The starting design is a nanobody that sits against a putative restriction endonuclease domain-containing protein, using all three CDR loops and part of its framework.

Target sequence: MEYASSYDPITAGAFAQFGFPEHLKCELVHGIIRRRNDRTPAQAKISSNVLTNLRSKLRGTDRRPYGFDTGVRVTDTDVRYPDVSVCYDSSATHCREVPRVLTDPIVIIEVCSGSTGRFDETAKLGQYRHLPSLDTIVFVDPEAETARVVQRLGPQSWRDDLFAQPHDVMLPALDLTIPHTEIFARD

Starting binder: EVQLVESGGGVVQPGGSLRLSCAASGFTFSDYFMYWYRQAAGIERELIALISDDGDAAYVDSVKGRFTISRDNSENTMYLQMNSLRAEDTGLYYCARLSRPAPSGDDYDEFPIHWGQGTLVTVSS

The predicted pose of the binder on its target:
């Protein structure tokens, strides 16, 4: 009888094969499946605002926004669920299924919680920088009504901007801007 | 000391059923996701089912609809009900415990997955 004699992490491939029930929201972090935290009403509202704006602006293009239930494979042992991600949609090449887990997002937008947001941002940013497809990573602060924008400048370089005043979020790879007022709209 | 003991394996004909049990001790069972893995001869051990601390289950496609994972937190026991068994289900079945996340975000120490000794399921006609 033989045990595995070393750590045996769950791979992103194995994780992606599970059909989780609707109320069991999980992610994969360093090969360990853990429950995702519920979003606050503020997080849910802001995520919906951003997603609605992007869906409207990207309609008819080859770029498709995805919400909180679409995962992103960050490493072989990490699958994260950003509030909004944008990826090329190859439906013009006859791809007809929405992938459960994306591997090549262009934009990731996170709406942060107030209590652990800064620490969680640092961890997620470190992981997202592994994705060579990413052009822009955005962290939205619901309480301050501000955004942190991490913009790729080259293969190994990024600009990290935290705006202290209301500021529109530019997404150069999508050739669009999300107005500050749209991100924080009440309706 | 963490201990996981599988039982309930045996020989069964195709189309038959078996119920596996995993008795757990040495930790707060109700705080953990629990897993079933299986290993056929000459193949890597594969994850086939998991159950959350709240009792919600997830399965790989090859067993979905045929296998049901459940837990009884009052008895520190996880179960795998296997129905409509096929020859390809033959193998050693292991239960496993998910390592706990580190308290400081993604700064985890590596923890071994705790395994039982396995229980043999043989599906043959």
């Amino acid at each position: 009888m033989e045990y595995a004699s070393s750590y045996d992490p769950i791979t992103a491939g194995a994780f992606a094969q599970f059909g989780f029930p609707e109320h069991l929201k999980c992610e994969l972090v360093h090969g360990i499946i853990r429950r995702r935290n519920d979003r606050t009403p503020a997080q849910a509202k802001i995520s919906s605002n951003v997603l609605t704006n992007l869906r409207s602006k990207l309609r008819g293009t080859d770029r498709r926004p995805y919400g909180f239930d679409t995962g992103v494979r960050v490493t072989d042992t990490d699958v994260r669920y950003p509030d909004v991600s944008v990826c090329y949609d190859s439906s013009a090449t006859h791809c007809r299924e929405v992938p459960r887990v994306l591997t090549d997002p262009i934009v990731i937008i996170e709406v942060c919680s107030g209590s652990t947001g800064r620490f969680d941002e640092t961890a997620k940013l470190g992981q997202y920088r592994h994705l060579p497809s990413l052009d822009t990573i955005v962290f939205v602060d619901p309480e301050a009504e501000t955004a942190r924008v991490v913009q790729r400048l080259g293969p190994q370089s990024w600009r990290d901007d935290l705006f202290a005043q209301p500021h529109d979020v530019m997404l150069p790879a999508l050739d669009l801007t999300i107005p500050h007022t749209e991100i924080f709209a009440r309706d | 000391e963490v201990q996981l003991v599988e039982s309930g394996g045996g020989v069964v004909q195709p189309g038959g059923s078996l119920r596996l049990s995993c008795a757990a001790s040495g930790f707060t069972f109700s705080d953990y996701f629990m897993y079933w893995y299986r290993q056929a001869a000459g193949i890597e051990r594969e994850l086939i089912a998991l159950i959350s601390d709240d009792g919600d289950a997830a399965y790989v496609d090859s067993v979905k609809g045929r296998f049901t994972i459940s837990r009884d937190n009052s008895e520190n026991t996880m179960y795998l009900q296997m129905n409509s068994l096929r020859a390809e289900d033959t193998g050693l079945y292991y239960c496993a415990r998910l390592s706990r996340p580190a308290p400081s975000g993604d700064d985890y120490d590596e923890f071994p997955i705790h395994w039982g000794q396995g229980t043999l399921v043989t599906v043959s006609s």

Numbering is sequential along each chain and follows no antibody scheme. The binder's Leu47, Leu50, Ala58 and Val60 gather around target Phe18, while its Phe33 covers target Leu24 and Cys26. Binder Asp53 and Asp54 pair with target Arg35, and binder Asp106 with target Arg34 and Arg80. All structures and outcomes here are computed predictions, untested by experiment.

The first round makes D54E, lengthening an aspartate that forms a salt bridge with target Arg35. What this does, basically, is leave predicted binding as it was, so the start remains the baseline, the best design so far. Glu54 only grazes Arg35, but a new hydrogen bond from the binder's Gly105 backbone to target Arg34 may compensate.

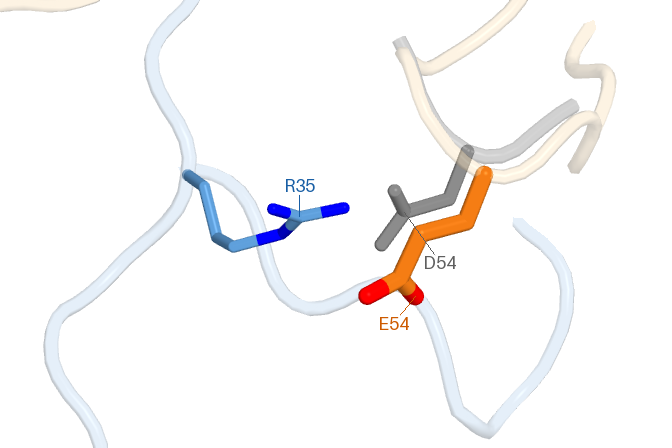
D54E beside target Arg35, with the old side chain gray, the new one orange and target residues blue. Only one of the repeated predictions is pictured each time, with dashes for its possible hydrogen bonds; the text follows the consensus of the predictions, so the two can differ.

L50Y+Y108P replaces a leucine resting on target Phe18 and Phe20, and a tyrosine that touches target Val29 and His30 and hydrogen-bonds to Arg34. Predicted binding deteriorates sharply. No reliable pose emerges; crowding by the new tyrosine or a proline kink in CDR3 could be responsible.

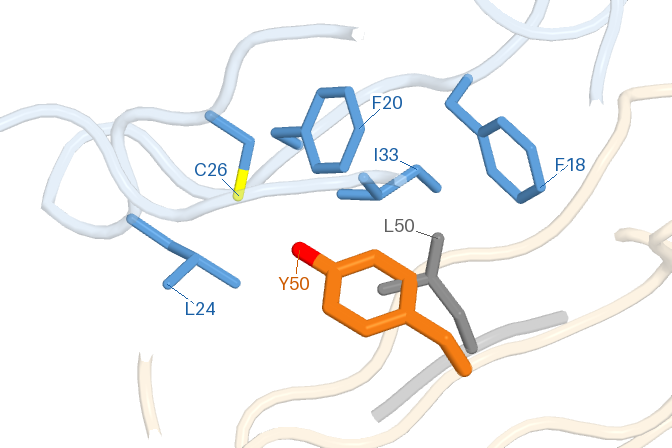
L50Y among target Phe18, Phe20 and Leu24.

L50Y+L98D pairs the same tyrosine with a change to the leucine lying against target Ile32. Carrying both, the nanobody is predicted to bind far more weakly than the baseline. Its placement is again uncertain, and either added bulk or a charge beside nonpolar surface might explain the loss.

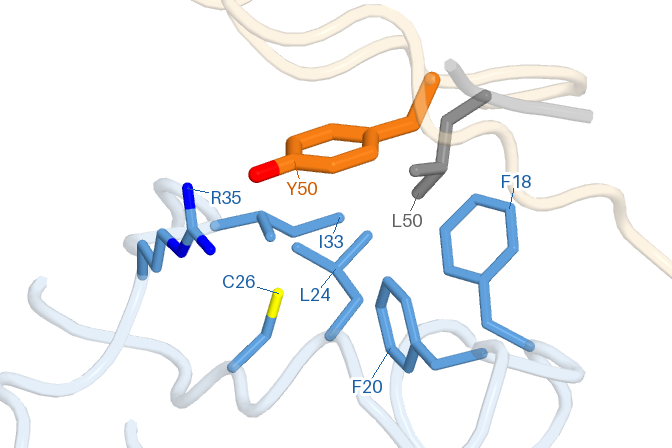
L50Y with target Phe18, Phe20, Ile33 and Arg35.

A58G+Y108N removes a methyl group from target Phe18 and Phe20, and the ring from target Val29, His30 and Arg34. The net effect is to leave modelled binding as it was, and neither change is kept. Both new residues make only glancing contact, but binder Asp107 gains salt bridges to target Arg34 and Arg80, perhaps offsetting the loss.

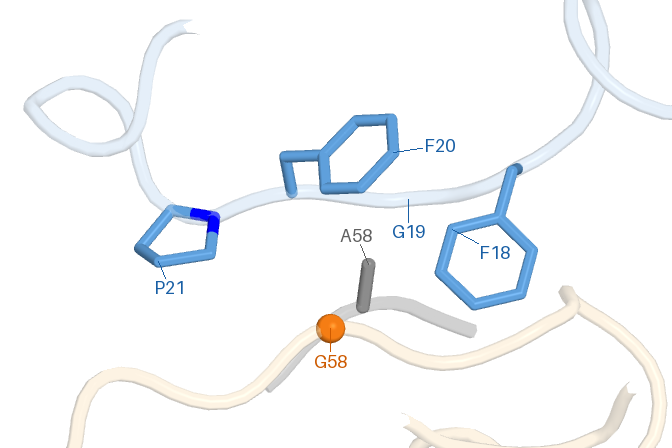
A58G beside target Phe18, Gly19, Phe20 and Pro21.

L50E alters only the leucine on target Phe18 and Phe20. Predicted binding falls steeply, with no dependable pose. The likely reason is that this aromatic patch cannot repay the cost of stripping water from a carboxylate.

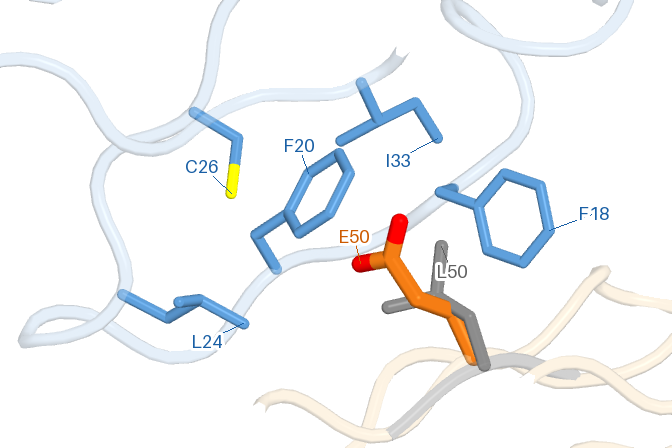
L50E, laid onto the earlier design's pose, near target Phe18 and Phe20.

L50Y+D106E changes that leucine again and lengthens the aspartate that bridges target Arg34 and Arg80 and touches Ala123. This variant is expected to be a far weaker binder than the baseline, and it cannot be placed with confidence. L50Y is common to three large losses, which casts suspicion on it, although none tests it alone.

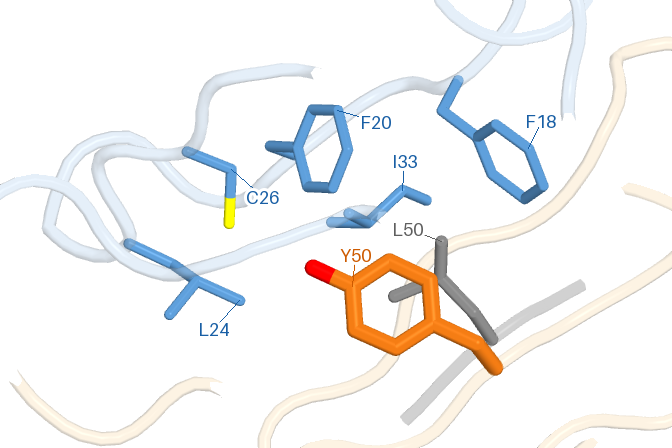
L50Y with target Phe18, Phe20, Cys26 and Ile33.

F111V shrinks a CDR3 residue that just brushes target Tyr7. In effect, predicted binding stays where it was, as does the baseline. Val111 settles against target Ile32 and the binder's Tyr108 backbone hydrogen-bonds to target His30, so new contacts need not mean progress.

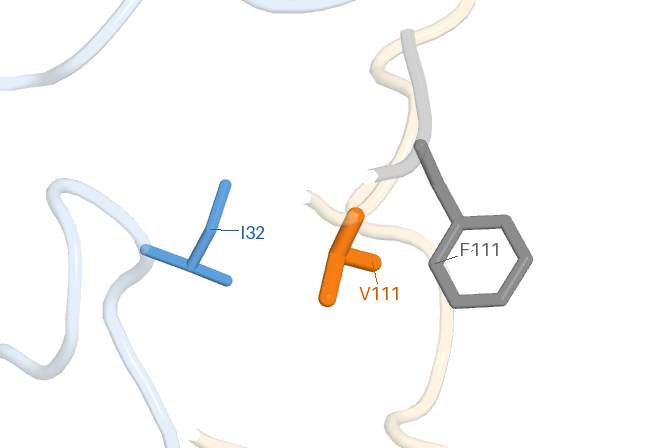
F111V beside target Ile32, with the old binder laid onto the new pose.

D56Q+A102G changes an aspartate that hydrogen-bonds to target His23 and leans on Leu24, plus an alanine with no lasting contact. Computed binding improves, and this becomes the baseline. Gln56 keeps the same contacts, while binder Leu98 reaches target Ile10. A neutral amide may suit this partly nonpolar spot, or glycine may let CDR3 relax; the round cannot separate the two.

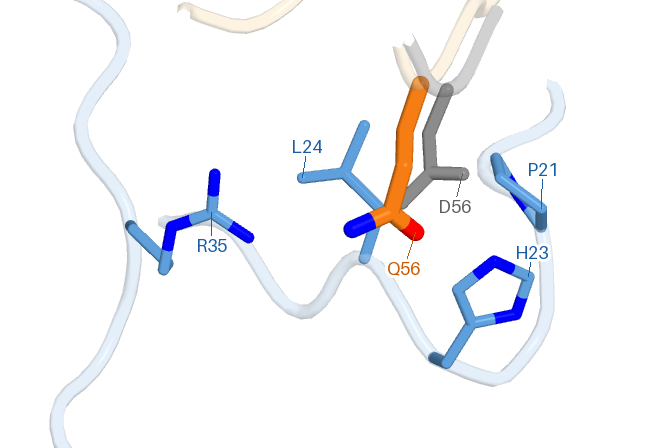
D56Q beside target His23 and Leu24.

P112T+H114V replaces a proline resting on target Tyr7 and a histidine skimming target Ala4. With these, the binder is predicted to be about equal to the baseline, which stands. Thr112 sits more loosely and Val114 has no steady partner, but binder Phe111 meets target His30 and Ile32, possibly making up the difference.

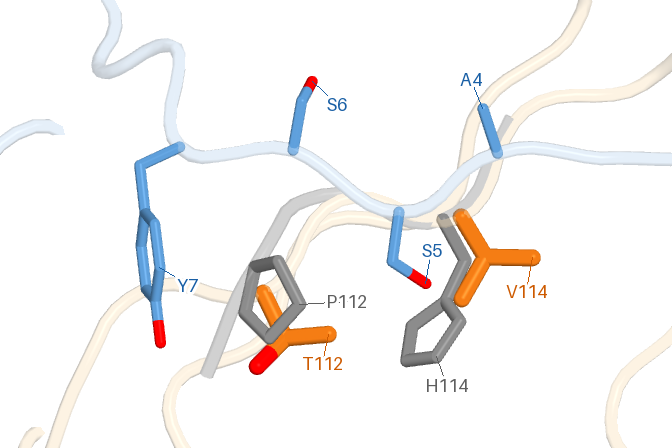
P112T+H114V along target Ala4, Ser5, Ser6 and Tyr7.

L98T+F111W changes the leucine on target Ile10 and Ile32, and a phenylalanine that has no stable contact in the baseline. What the pair does is leave expected binding much the same, so it is set aside. Thr98 retains target Ile32 and Trp111 finds target Tyr7, apparently an even trade.

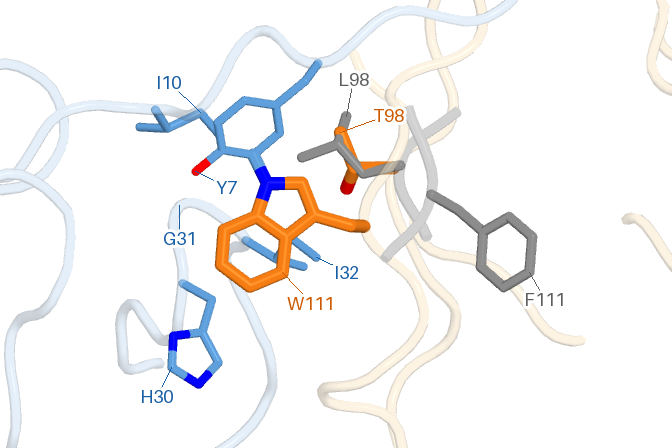
L98T+F111W with target Tyr7, Ile10 and Ile32.

D53L+I113V replaces an acid paired with target Arg35 and trims an isoleucine lying loosely along target Ala4 to Asp8. Modelled binding deteriorates. Val113 contacts target Tyr7, but Leu53 holds nothing steadily. The missing salt bridge is the likelier cause, though it is not isolated.

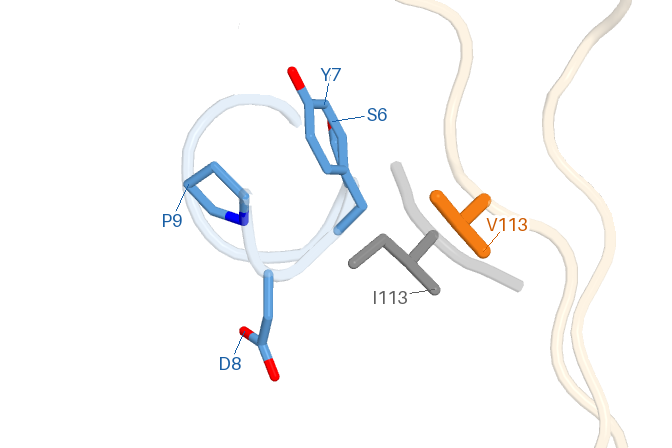
I113V near target Ser6, Tyr7, Asp8 and Pro9.

L98W+D107G enlarges the leucine on target Ile10 and Ile32 and removes an acid with no regular partner. Carrying them, the binder is predicted to be no different from the baseline, and neither is adopted. Trp98 keeps both contacts and spreads over target Asp8, Pro9 and Gly31, suggesting room for bulk but little reward.

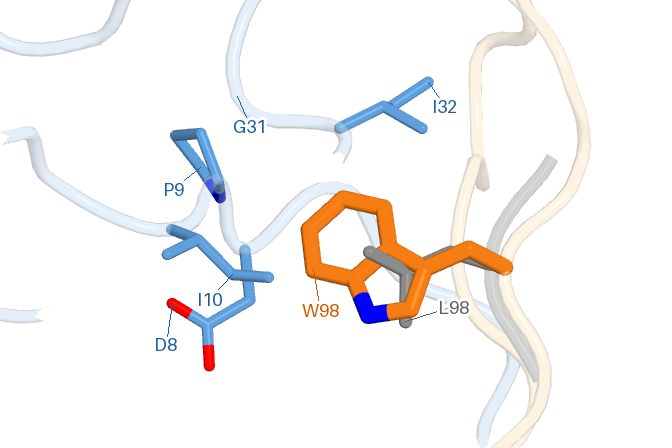
L98W with target Asp8, Pro9, Ile10, Gly31 and Ile32.

Y35I+F111Y changes a tyrosine that grazes target Ile10 and Ile33, along with the unengaged phenylalanine. Together they boost predicted binding and set a new baseline. The pose shifts: Ile35 meets target Phe18, while Tyr111 only brushes target Ile32. Binder Val60 and Ile113 gain target Gln17 and Ile10 respectively, as binder Phe33 leaves target Cys26 and binder Leu98 leaves Ile10. The benefit may lie in this resettling, and neither change can claim it alone.

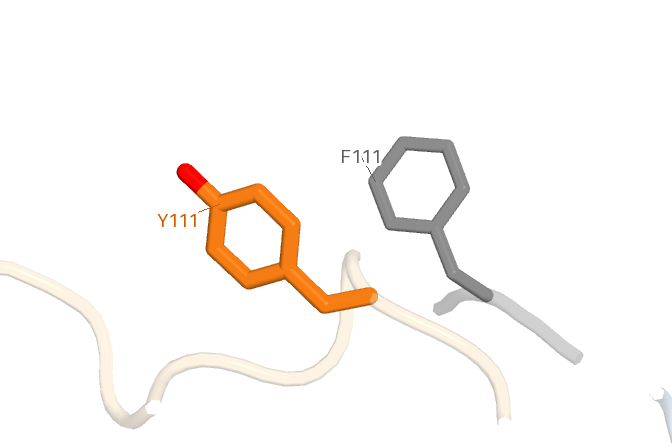
F111Y, with the old binder laid onto the new pose and no target residue near enough to draw.

S99A removes the hydroxyl from a serine lightly touching target Ile32 and Ile33. Predicted binding improves, and the change joins the baseline. Ala99 itself hardly reaches Ile32, but binder Tyr108 gains a hydrogen bond to the target's Val29 backbone and contact with His30, and binder Pro112 meets target Ile32. Binder Ile35 and Trp115 lose their hold on target Phe18 and Ser6. Alanine probably acts indirectly, by reseating CDR3.

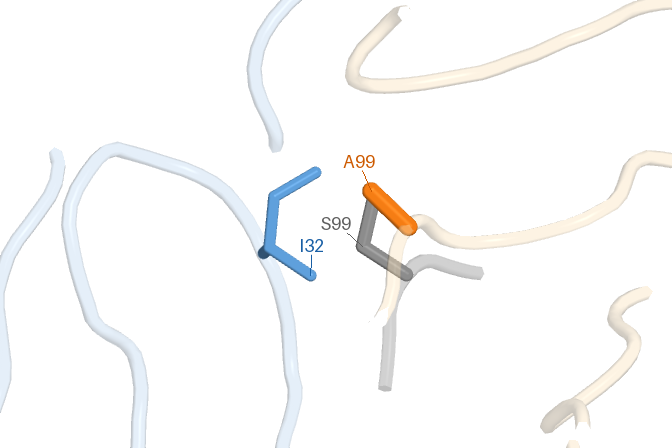
S99A beside target Ile32.

F33Q+P112F replaces the ring now lying across target Leu24, Arg34 and Arg35, and the proline on target Tyr7 and Ile32. The result is predicted to be a far weaker binder than the baseline. Gln33 keeps only Arg35, Phe112 scarcely reaches Ile32, and the pose moves. Despite some fresh contacts, binder Asp53 and Asp54 both lose their salt bridges to target Arg35, which plausibly explains much of the drop.

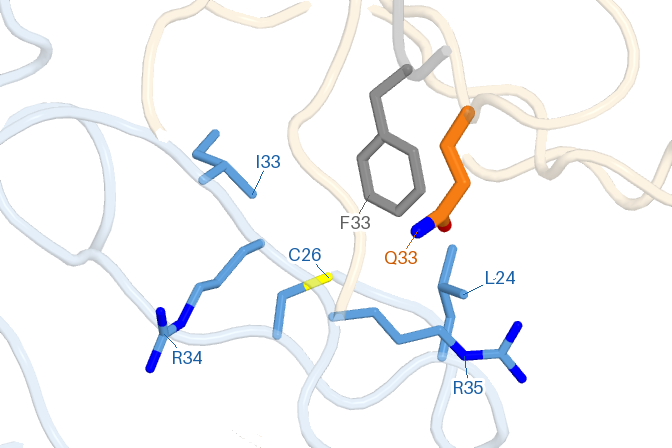
F33Q among target Leu24, Arg34 and Arg35.

D109N+P112Y neutralizes an aspartate without steady contacts and again replaces the proline on target Tyr7 and Ile32. Its effect is to reduce computed binding. Tyr112 lies on target Ser6 and Tyr7, and binder Tyr108 loses its hydrogen bond to target Val29. Proline may help hold the loop in shape.

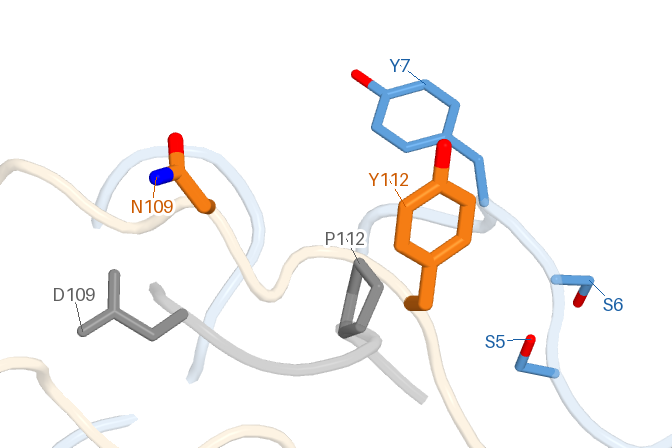
D109N+P112Y near target Ser5, Ser6 and Tyr7, with the old binder laid onto the new pose.

D53E+L98D lengthens an acid paired with target Arg35 and replaces the leucine now against target Ile33. Predicted binding deteriorates. Glu53 preserves the salt bridge and Asp98 hydrogen-bonds to the Ile33 backbone, but binder Pro101 and Pro112 slip off target Arg34 and Ile32. A charge in nonpolar surroundings is the more plausible culprit.

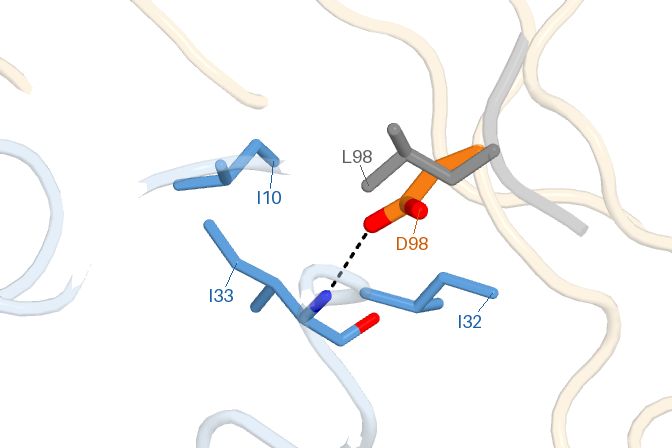
L98D among target Ile10, Ile32 and Ile33.

The best design overall carries Y35I+D56Q+S99A+A102G+F111Y. It is predicted to bind far better than the start, with moderate confidence in the modelled interface.

Final binder: EVQLVESGGGVVQPGGSLRLSCAASGFTFSDYFMIWYRQAAGIERELIALISDDGQAAYVDSVKGRFTISRDNSENTMYLQMNSLRAEDTGLYYCARLARPGPSGDDYDEYPIHWGQGTLVTVSS

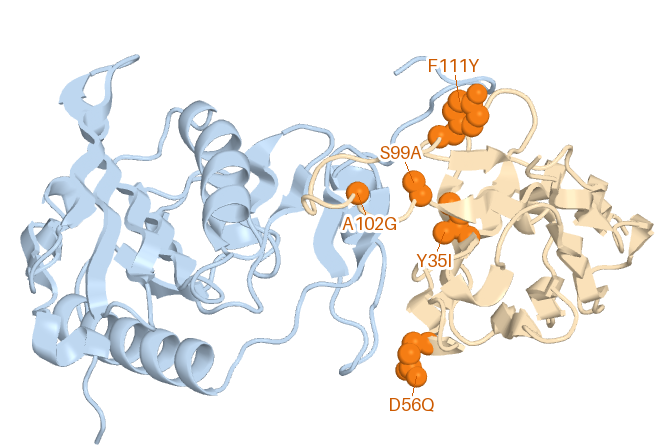
The final complex, with the target pale blue, the binder pale orange and side chains that differ from the start as orange spheres.

The predictions favor a nonpolar center flanked by acids. Binder Leu47, Leu50, Ala58 and Val60 cover the patch around target Phe18 and Phe20, and the binder's aromatic Phe33 spans target Leu24, Arg34 and Arg35. Acids at binder positions 53, 54 and 106 answer the target's arginines, with the bridge from 54 seemingly dispensable. In CDR3, Leu98, Tyr108, Pro112 and Ile113 lie along target Val29 to Ile33, helped by alanine at binder position 99, the only gain traced to a single change. Gln56 with Gly102, and Ile35 with Tyr111, are favored as pairs.

The clearest thing to avoid in the binder is glutamate at 50. Evidence from paired changes also weighs against tyrosine there, aspartate at 98, proline at 108, an aromatic ring at 112, and giving up either the ring at 33 or the acid at 53.